The target is a 2Fe-2S iron-sulfur cluster-binding protein from Xanthobacter. Its site combines a strand and turn near the N-terminus, a serine- and alanine-rich loop, and the C-terminal tail.

Target sequence: MARFTVETRSGDRQEVSGRDGASLLKAIRKGGIEELTAQCGGGCACATCHVFVTFPAGLAAPQISPGESRMLATSAARSLASRLACQLKLEPAMEGMVVVIAPGEPGSF

Starting antibody Fv, numbered sequentially along each chain: VH: QVQLKESGPGLVAPSQSLSITCTVSGFSLTSYAVHWVRQPPGKGLEWLGVIYLKGNTRYNSALMSRLSINRDNSKSQVFLKLNSLQTDDTAIYYCARGGYGGGRYFDYWGQGTLVTVSA VL: DIQMTQSPASLSASVGETVTITCRASENIIDFLAWYQHKQGKSPQLLVYNMIKLAEGVPSRFSGSGSGTQFSLKINSLQPEDFGSYYCQHYHDIPYTFGGGTKLEIK

A model of the two together, with the target as the first chain:
């Protein structure tokens, strides 16, 4: 179980928790935060579940696969903190991390 | 294209309230956050606060609840109100657009409006 | 509050030179750092966001770099239009604070 903070695009902060091995995307959506979507269904074929993650001190950021990196590269908002929420599996060491939902993509409206 | 323009009173007496209007064009207030920043004469830039896409606000805690930000989406306007003015509130006041979808850096700025707080 | 310490406060250089401006954050801000150019009598203009990304229309002679708490803006082959003031800004947490500025003057 990891308990962590999610900041929405409107600047609101909410505590979310999730079980070990659950995807970060599913935990955030189960917490009632519907603005984080995954148009590809979590298959690492889009960047709509883009978040910024600040991991707790002392935790090395989990590896980003080449597929995740390739999808993140399509986003003008990409940061060193960028992850696809569908690709990050929760573990206890993530307790207290801060997750910020990335800006929506230009031209999506 | 994308434009922001501040309109303010110019000169205001101490202890009164400041009201500044930011009129925007080329984008929707429901798609971009709008921030307020000021620059006192001869000093650096100070972030004041933000109104987000859904109309909720966050403020610089240093302003101690003297500040409010509101908007009228149908008129494409954002309003800054600063109460209990002192002479050190003299500054150029800017409104600025946050990046698309609520980004936290400022990609377009207004030209600024000078407000002088003096007896 | 995260403090941004910017140096130098002023800098003189000639057209064609390369200059570097630095900014230090009091806390780790990852890469949530922007650089702005501010010419007297005008509004600030975004140059760099997310530490390294150039804003639309910004010449490639501008570049950002850094890590966590230490950041730099480099301007290669200075042009006459590059003289003015430069500010860093973090957007890791509210309040978003600015460095004290660097005035870049023609030598």
């Amino acid at each position: 179980m990891a308990r962590f903070t999610v900041e929405t695009r409107s600047g609101d902060r909410q505590e979310v928790s999730g079980r070990d091995g659950a995807s970060l995307l599913k935990a955030i959506r189960k917490g009632g935060i519907e603005e984080l979507t995954a148009q590809c269904g979590g298959g690492c074929a889009c960047a709509t579940c883009h978040v910024f993650v600040t991991f707790p001190a002392g935790l090395a950021a989990p590896q980003i696969s080449p597929g995740e990196s390739r999808m993140l590269a399509t986003s003008a908002a990409r940061s060193l903190a960028s992850r696809l929420a569908c690709q990050l599996k929760l573990e206890p060491a993530m307790e207290g991390m801060v997750v910020v939902i990335a800006p929506g993509e230009p031209g999506s409206f | 294209q994308v434009q922001l323009k501040e309109s303010g009173p110019g000169l205001v007496a101490p202890s009164q309230s400041l009201s500044i209007t930011c009129t925007v064009s080329g984008f929707s207030l429901t798609s971009y956050a709008v921030h307020w920043v000021r620059q006192p004469p001869g000093k650096g830039l100070e972030w004041l606060g933000v109104i987000y896409l859904k109309g909720n606000t966050r403020y610089n805690s240093a302003l101690m609840s003297r500040l409010s930000i509101n908007r009228d989406n149908s008129k494409s306007q954002v309003f800054l109100k600063l109460n209990s003015l002192q002479t050190d509130d003299t500054a150029i006041y800017y409104c600025a657009r946050g990046g698309y979808g609520g980004g936290r850096y400022f990609d377009y700025w207004g030209q600024g409006t000078l407000v002088t707080v003096s007896a | 509050d995260i403090q941004m310490t910017q140096s130098p406060a002023s800098l003189s250089a000639s057209v064609g030179e390369t200059v570097t401006i630095t900014c230090r954050a009091s806390e780790n801000i990852i890469d949530f750092l922007a650089w702005y150019q501010h010419k007297q009598g005008k509004s600030p203009q975004l140059l760099v966001y997310n530490m390294i990304k150039l804003a639309e229309g910004v010449p490639s002679r501008f570049s950002g770099s850094g890590s966590g708490t230490q950041f730099s803006l480099k301007i290669n082959s200075l042009q006459p239009e590059d003289f003015g003031s430069y500010y860093c800004q973090h957007y890791h947490d509210i309040p978003y604070t600015f460095g004290g500025g660097t005035k870049l003057e023609i030598k």

All structures were computed, so every effect on binding is a prediction, not a measurement.

Round 1, heavy-chain G99Y + light-chain K53R, ranked higher and became the parent. Heavy-chain G99 had no steady contact, whereas tyrosine packed on target P103 and P106, prolines well suited to an aromatic ring. Light-chain R53 kept lysine's packing on target R78, hydrogen-bonded to its backbone and reached A76. Either edit could have helped.

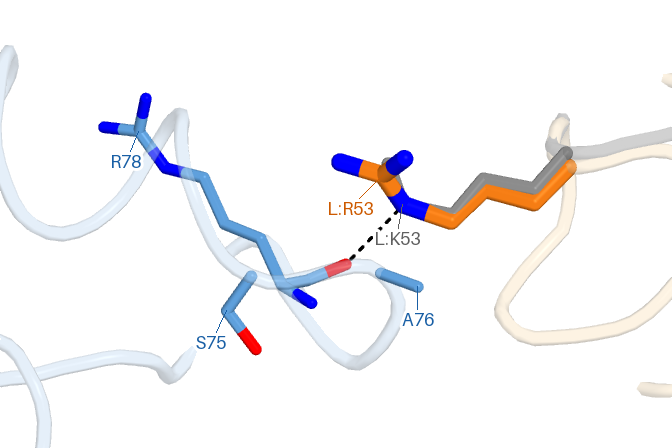
Light-chain K53R beside target S75, A76 and R78, with the old side chain gray, the new one orange and target residues blue. Each close-up shows one of several predicted models, with close polar atoms joined by dashes; some don't hold up in repeat predictions, and the text doesn't count them.

In round 2, light-chain I30L + N50L reduced predicted binding and was dropped. I30 had packed on target T54 and A81, but leucine only grazed A81. L50 packed on target A77 and S79 but could not replace asparagine's hydrogen bonds to the A77 and R78 backbone. Light-chain Y49 also lost its bond to target A76.

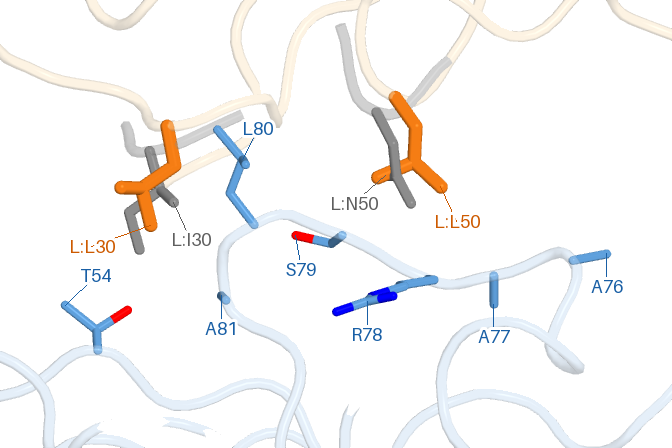
Light-chain I30L and N50L with target T54 and A76 through A81.

Round 3, heavy-chain K54E + light-chain Y49I, ranked lower, leaving the parent unchanged. Heavy-chain K54 had packed on target S10 and formed a salt bridge with D12; glutamate instead sat near target E35, probably repelling it. Light-chain I49, lacking a hydroxyl, lost the hydrogen bond to the target A76 backbone.

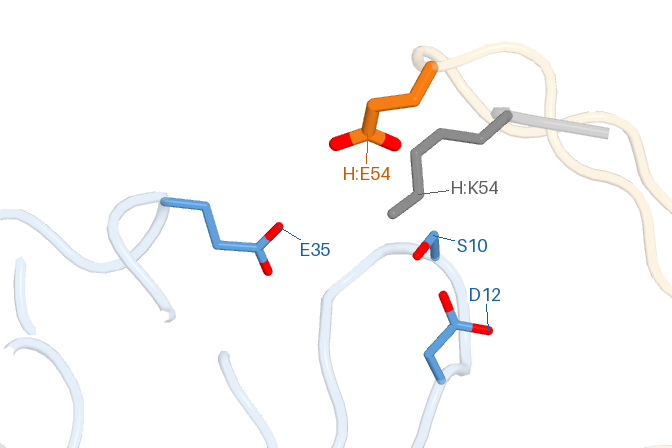
Heavy-chain K54E near target S10, D12 and E35.

With heavy-chain Y32R + G101D in round 4, predicted affinity rose, and both edits were kept. G101 had only brushed target R9 and P103. Aspartate packed against R9, paired with its charge and hydrogen-bonded to the target G104 backbone, while heavy-chain R58 gained a salt bridge to target E7. Neither residue at heavy-chain 32 made steady contact, so D101 seems the likelier contributor, though it was not isolated.

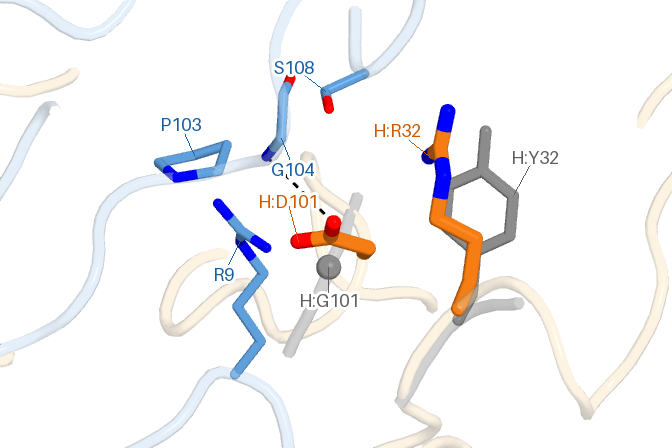
Heavy-chain Y32R and G101D with target R9, P103, G104 and S108.

Round 5, heavy-chain R104G + light-chain D31W, was predicted to be strongly deleterious and was discarded. The complex could not be modeled confidently. Heavy-chain R104 had lightly touched target E7, F52 and V100, whereas light-chain D31 had packed on target S79 and L80 and hydrogen-bonded to both. Tryptophan probably could not reproduce that compact polar fit.

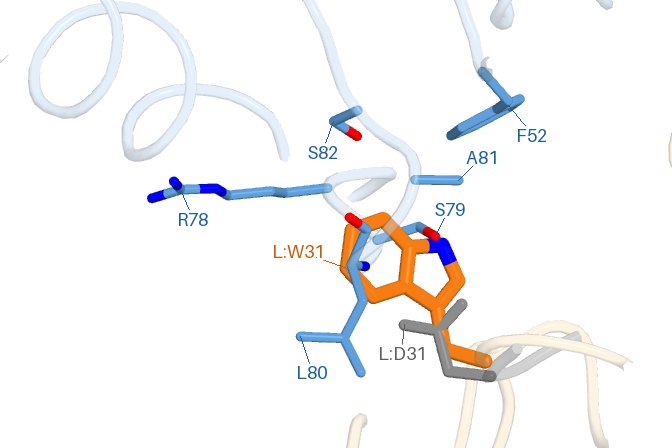
Light-chain D31W, laid onto the parent's pose, near target F52 and R78 through S82.

Round 6, heavy-chain Y52W + light-chain F32I, ranked far lower and was dropped. Heavy-chain W52 packed on target S10 and G11 as tyrosine had, but light-chain I32 lost phenylalanine's packing on target F52 and A81, perhaps for lack of reach. The heavy-chain R58 bridge to target E7 also disappeared.

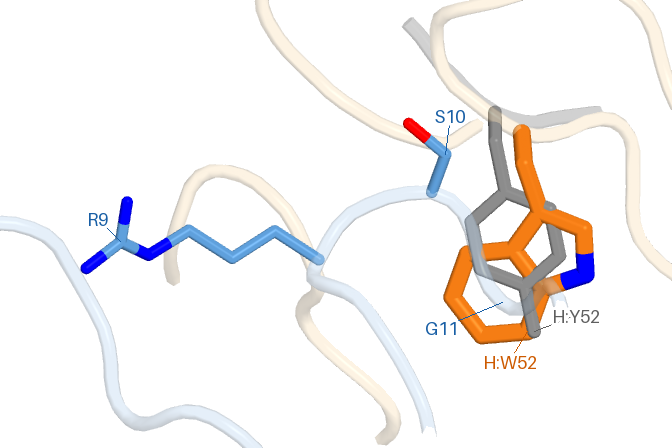
Heavy-chain Y52W against target R9, S10 and G11.

Predicted binding under round 7's edits, heavy-chain R58W + light-chain F32W, was reduced, and the parent stayed. Heavy-chain W58 gave up the salt bridge to target E7 for contacts with S10 and G11. Light-chain W32 still packed on target F52, adding V100 and a hydrogen bond to S79. These gains apparently did not offset the losses, which included light-chain I30's packing on target T54.

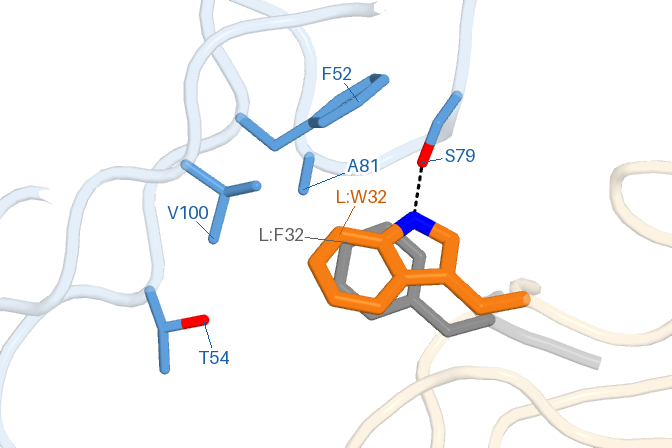
Light-chain F32W among target F52, T54, S79, A81 and V100.

For heavy-chain R58Y + light-chain D31R in round 8, predicted affinity fell sharply, and neither edit was kept. No reliable pose emerged. The pair removed the charge that had bridged to target E7 and put a long cation where a short acid had bonded to target S79 and L80.

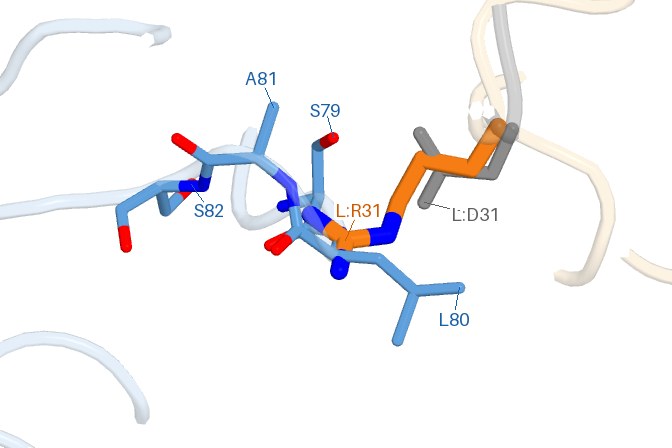
Light-chain D31R, laid onto the parent's pose, beside target S79 through S82.

Round 9, heavy-chain Y52F + light-chain D31G, ranked far lower and was set aside, its placement uncertain. Phenylalanine retained the ring that had packed on target S10 and G11, while glycine removed the side chain facing target S79 and L80. The latter looks the larger loss, although the pairing leaves that unproven.

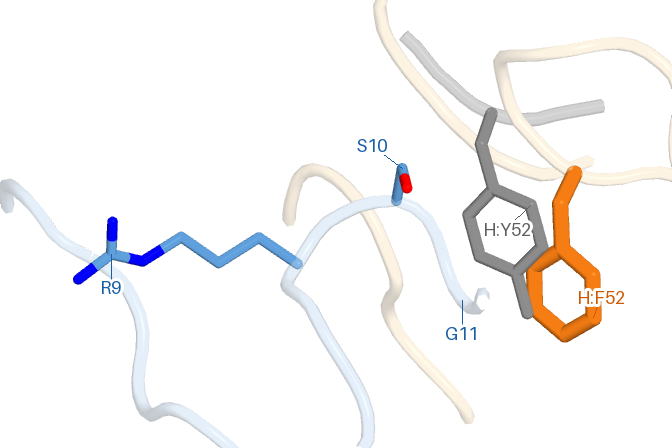
Heavy-chain Y52F near target R9, S10 and G11.

In round 10, heavy-chain R58Q + G102Q greatly reduced predicted binding and was rejected. Q102 packed on target R9, which glycine had only grazed, and hydrogen-bonded to the target I101 backbone. However, Q58 lost the bridge to target E7, and light-chain D93 lost its bridge to target R13. The new neutral contacts may have been poor substitutes for charge pairs.

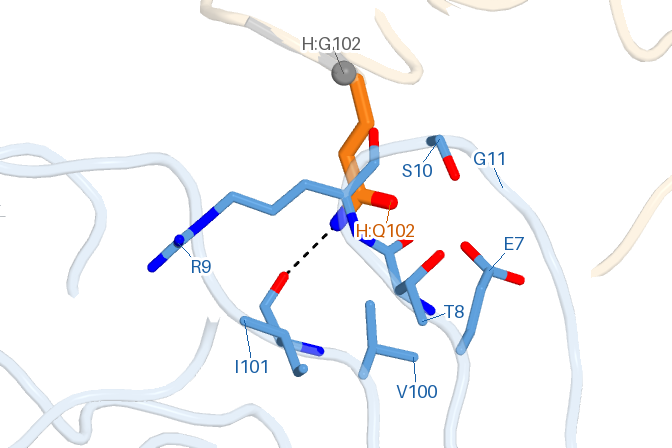
Heavy-chain G102Q with target E7 through G11, V100 and I101.

Round 11, heavy-chain Y52L + light-chain F32D, ranked much lower and was not kept. The model found no dependable binding arrangement. Both aromatic rings were gone, one from the target S10–G11 turn and one from target F52 and A81, a nonpolar patch that would likely disfavor aspartate.

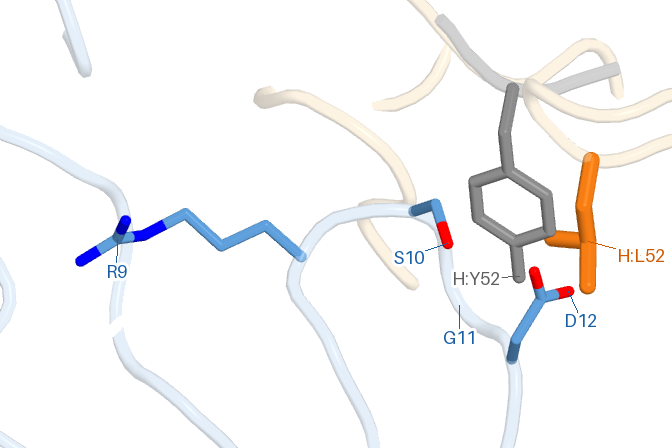
Heavy-chain Y52L near target R9 through D12.

Light-chain F32N + D93L, in round 12, was predicted to be highly deleterious, so the parent stood. The pose was again unresolved. Asparagine offered little nonpolar surface for target F52 and A81, and leucine could not pair with target R13; either loss could have been responsible.

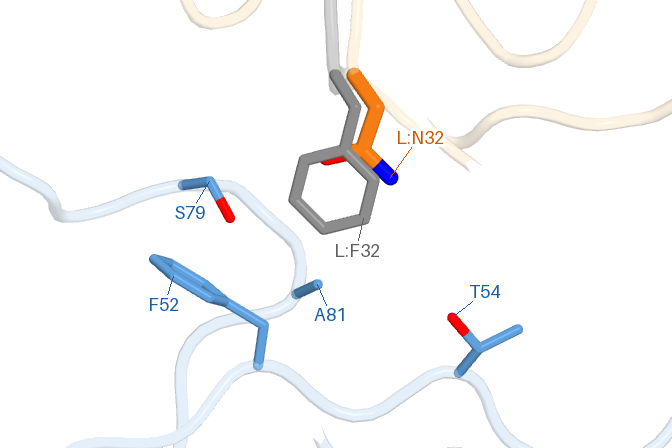
Light-chain F32N near target F52, T54, S79 and A81.

Round 13, heavy-chain Y100A + G103A, greatly improved predicted binding and became the parent. Y100 had packed on target P103; now A103, whose glycine predecessor made no steady contact, did so, while A100 packed on target P106. Heavy-chain R32 gained hydrogen bonds to the target P106 and S108 backbone, and heavy-chain K54 regained its bridge to target D12. Heavy-chain R104 now paired with target E7 in place of heavy-chain R58. Removing the bulky ring may have let the target's tail settle closer.

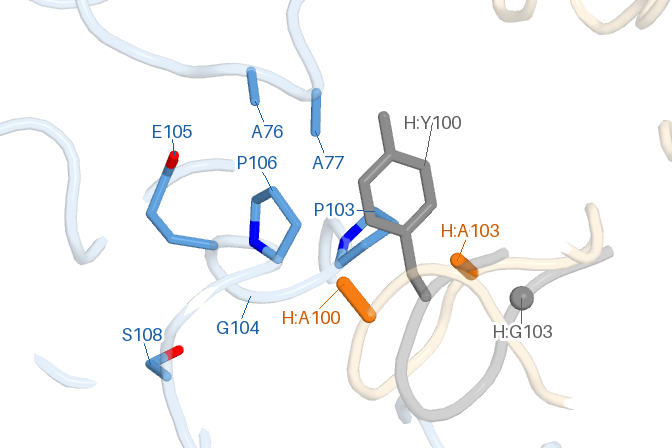
Heavy-chain Y100A and G103A with target A76, A77, P103 through P106 and S108.

Round 14, heavy-chain S31D + R32Y, ranked far lower and was dropped. D31 lost serine's slight contact with target F109. Y32 packed on F109 but gave up arginine's hydrogen bonds to the target P106 and S108 backbone, suggesting that R32 had become useful in this parent.

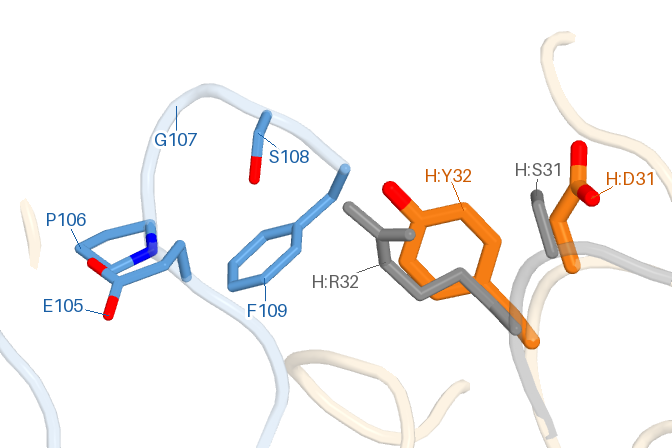
Heavy-chain S31D and R32Y beside target E105 through F109.

When round 15 introduced heavy-chain Y99G + light-chain R53K, predicted affinity fell steeply, and the parent was retained. This reversal of round 1 took away the ring on target P106 and shortened the side chain on target R78. No trustworthy pose remained, suggesting that at least one of those early edits still mattered.

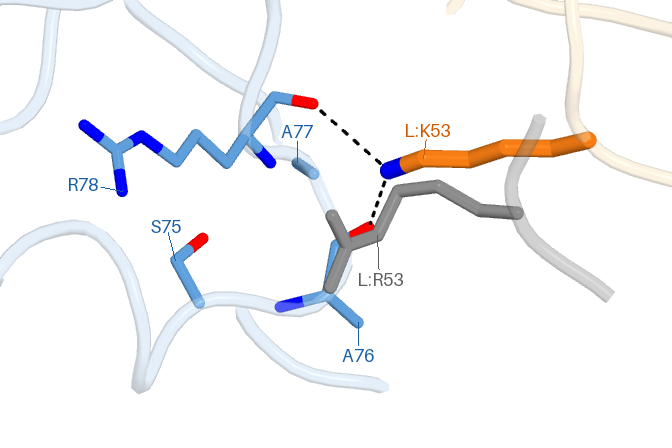
Light-chain R53K near target S75 through R78.

Round 16, heavy-chain G102R + R104K, ranked far lower and was discarded. K104 preserved the salt bridge to target E7. Where glycine had made only glancing contact, R102 also bridged to E7, packed on target R9 and bonded to the T8 and R9 backbone. Yet heavy-chain R32 lost its bonds to the target's tail, and heavy-chain K54 its bridge to target D12. The added bulk may have shifted the interface.

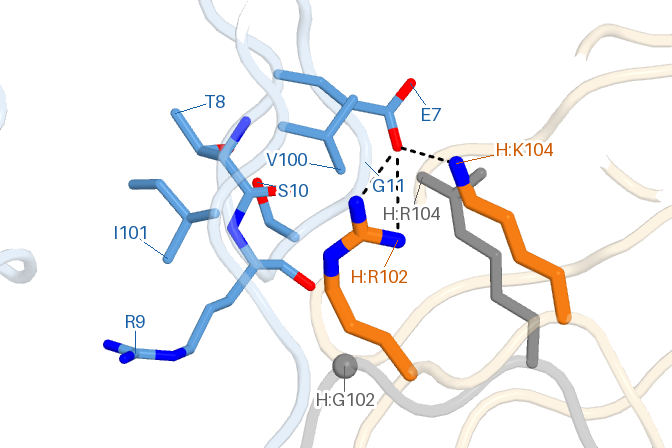
Heavy-chain G102R and R104K with target E7 through G11, V100 and I101.

The best design came from round 13, carrying heavy-chain Y32R + G99Y + Y100A + G101D + G103A and light-chain K53R. It ranked far higher than the start, with a confidently predicted interface.

Final sequence: VH: QVQLKESGPGLVAPSQSLSITCTVSGFSLTSRAVHWVRQPPGKGLEWLGVIYLKGNTRYNSALMSRLSINRDNSKSQVFLKLNSLQTDDTAIYYCARGYADGARYFDYWGQGTLVTVSA VL: DIQMTQSPASLSASVGETVTITCRASENIIDFLAWYQHKQGKSPQLLVYNMIRLAEGVPSRFSGSGSGTQFSLKINSLQPEDFGSYYCQHYHDIPYTFGGGTKLEIK

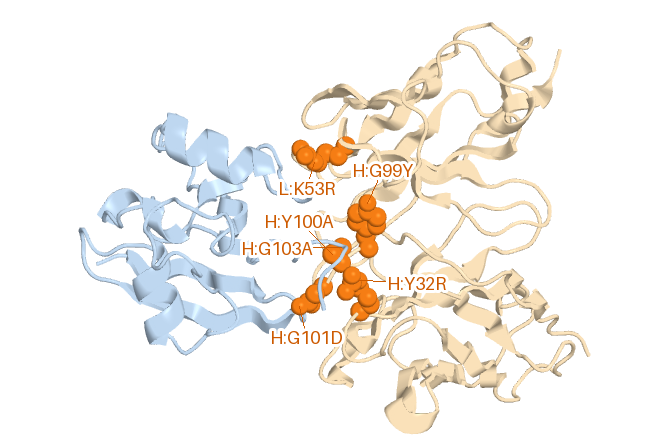
The final complex, with the target pale blue, the binder pale orange and side chains changed from the start as orange spheres.

The predictions favor complementary charges along the target's N-terminal segment: heavy-chain R104, D101 and K54 opposite target E7, R9 and D12, and light-chain D93 opposite target R13. Heavy-chain Y52, N56 and R58 hold the target S10–G11 turn. At the target's tail, they favor heavy-chain Y99 and small A100 and A103 against the prolines, with heavy-chain R32 donating hydrogen bonds to the backbone. Target A76 through L80 suits hydrogen-bonding side chains at light-chain D31, Y49 and N50, supported by light-chain R53, while target F52 and A81 suit nonpolar light-chain F32 and I30.

The predictions argue against replacing light-chain D31, removing the ring at light-chain 32, placing an acid at heavy-chain 54, or adding long side chains at heavy-chain 102. Because all edits came in pairs, these preferences are inferences, best supported where different pairings gave the same outcome.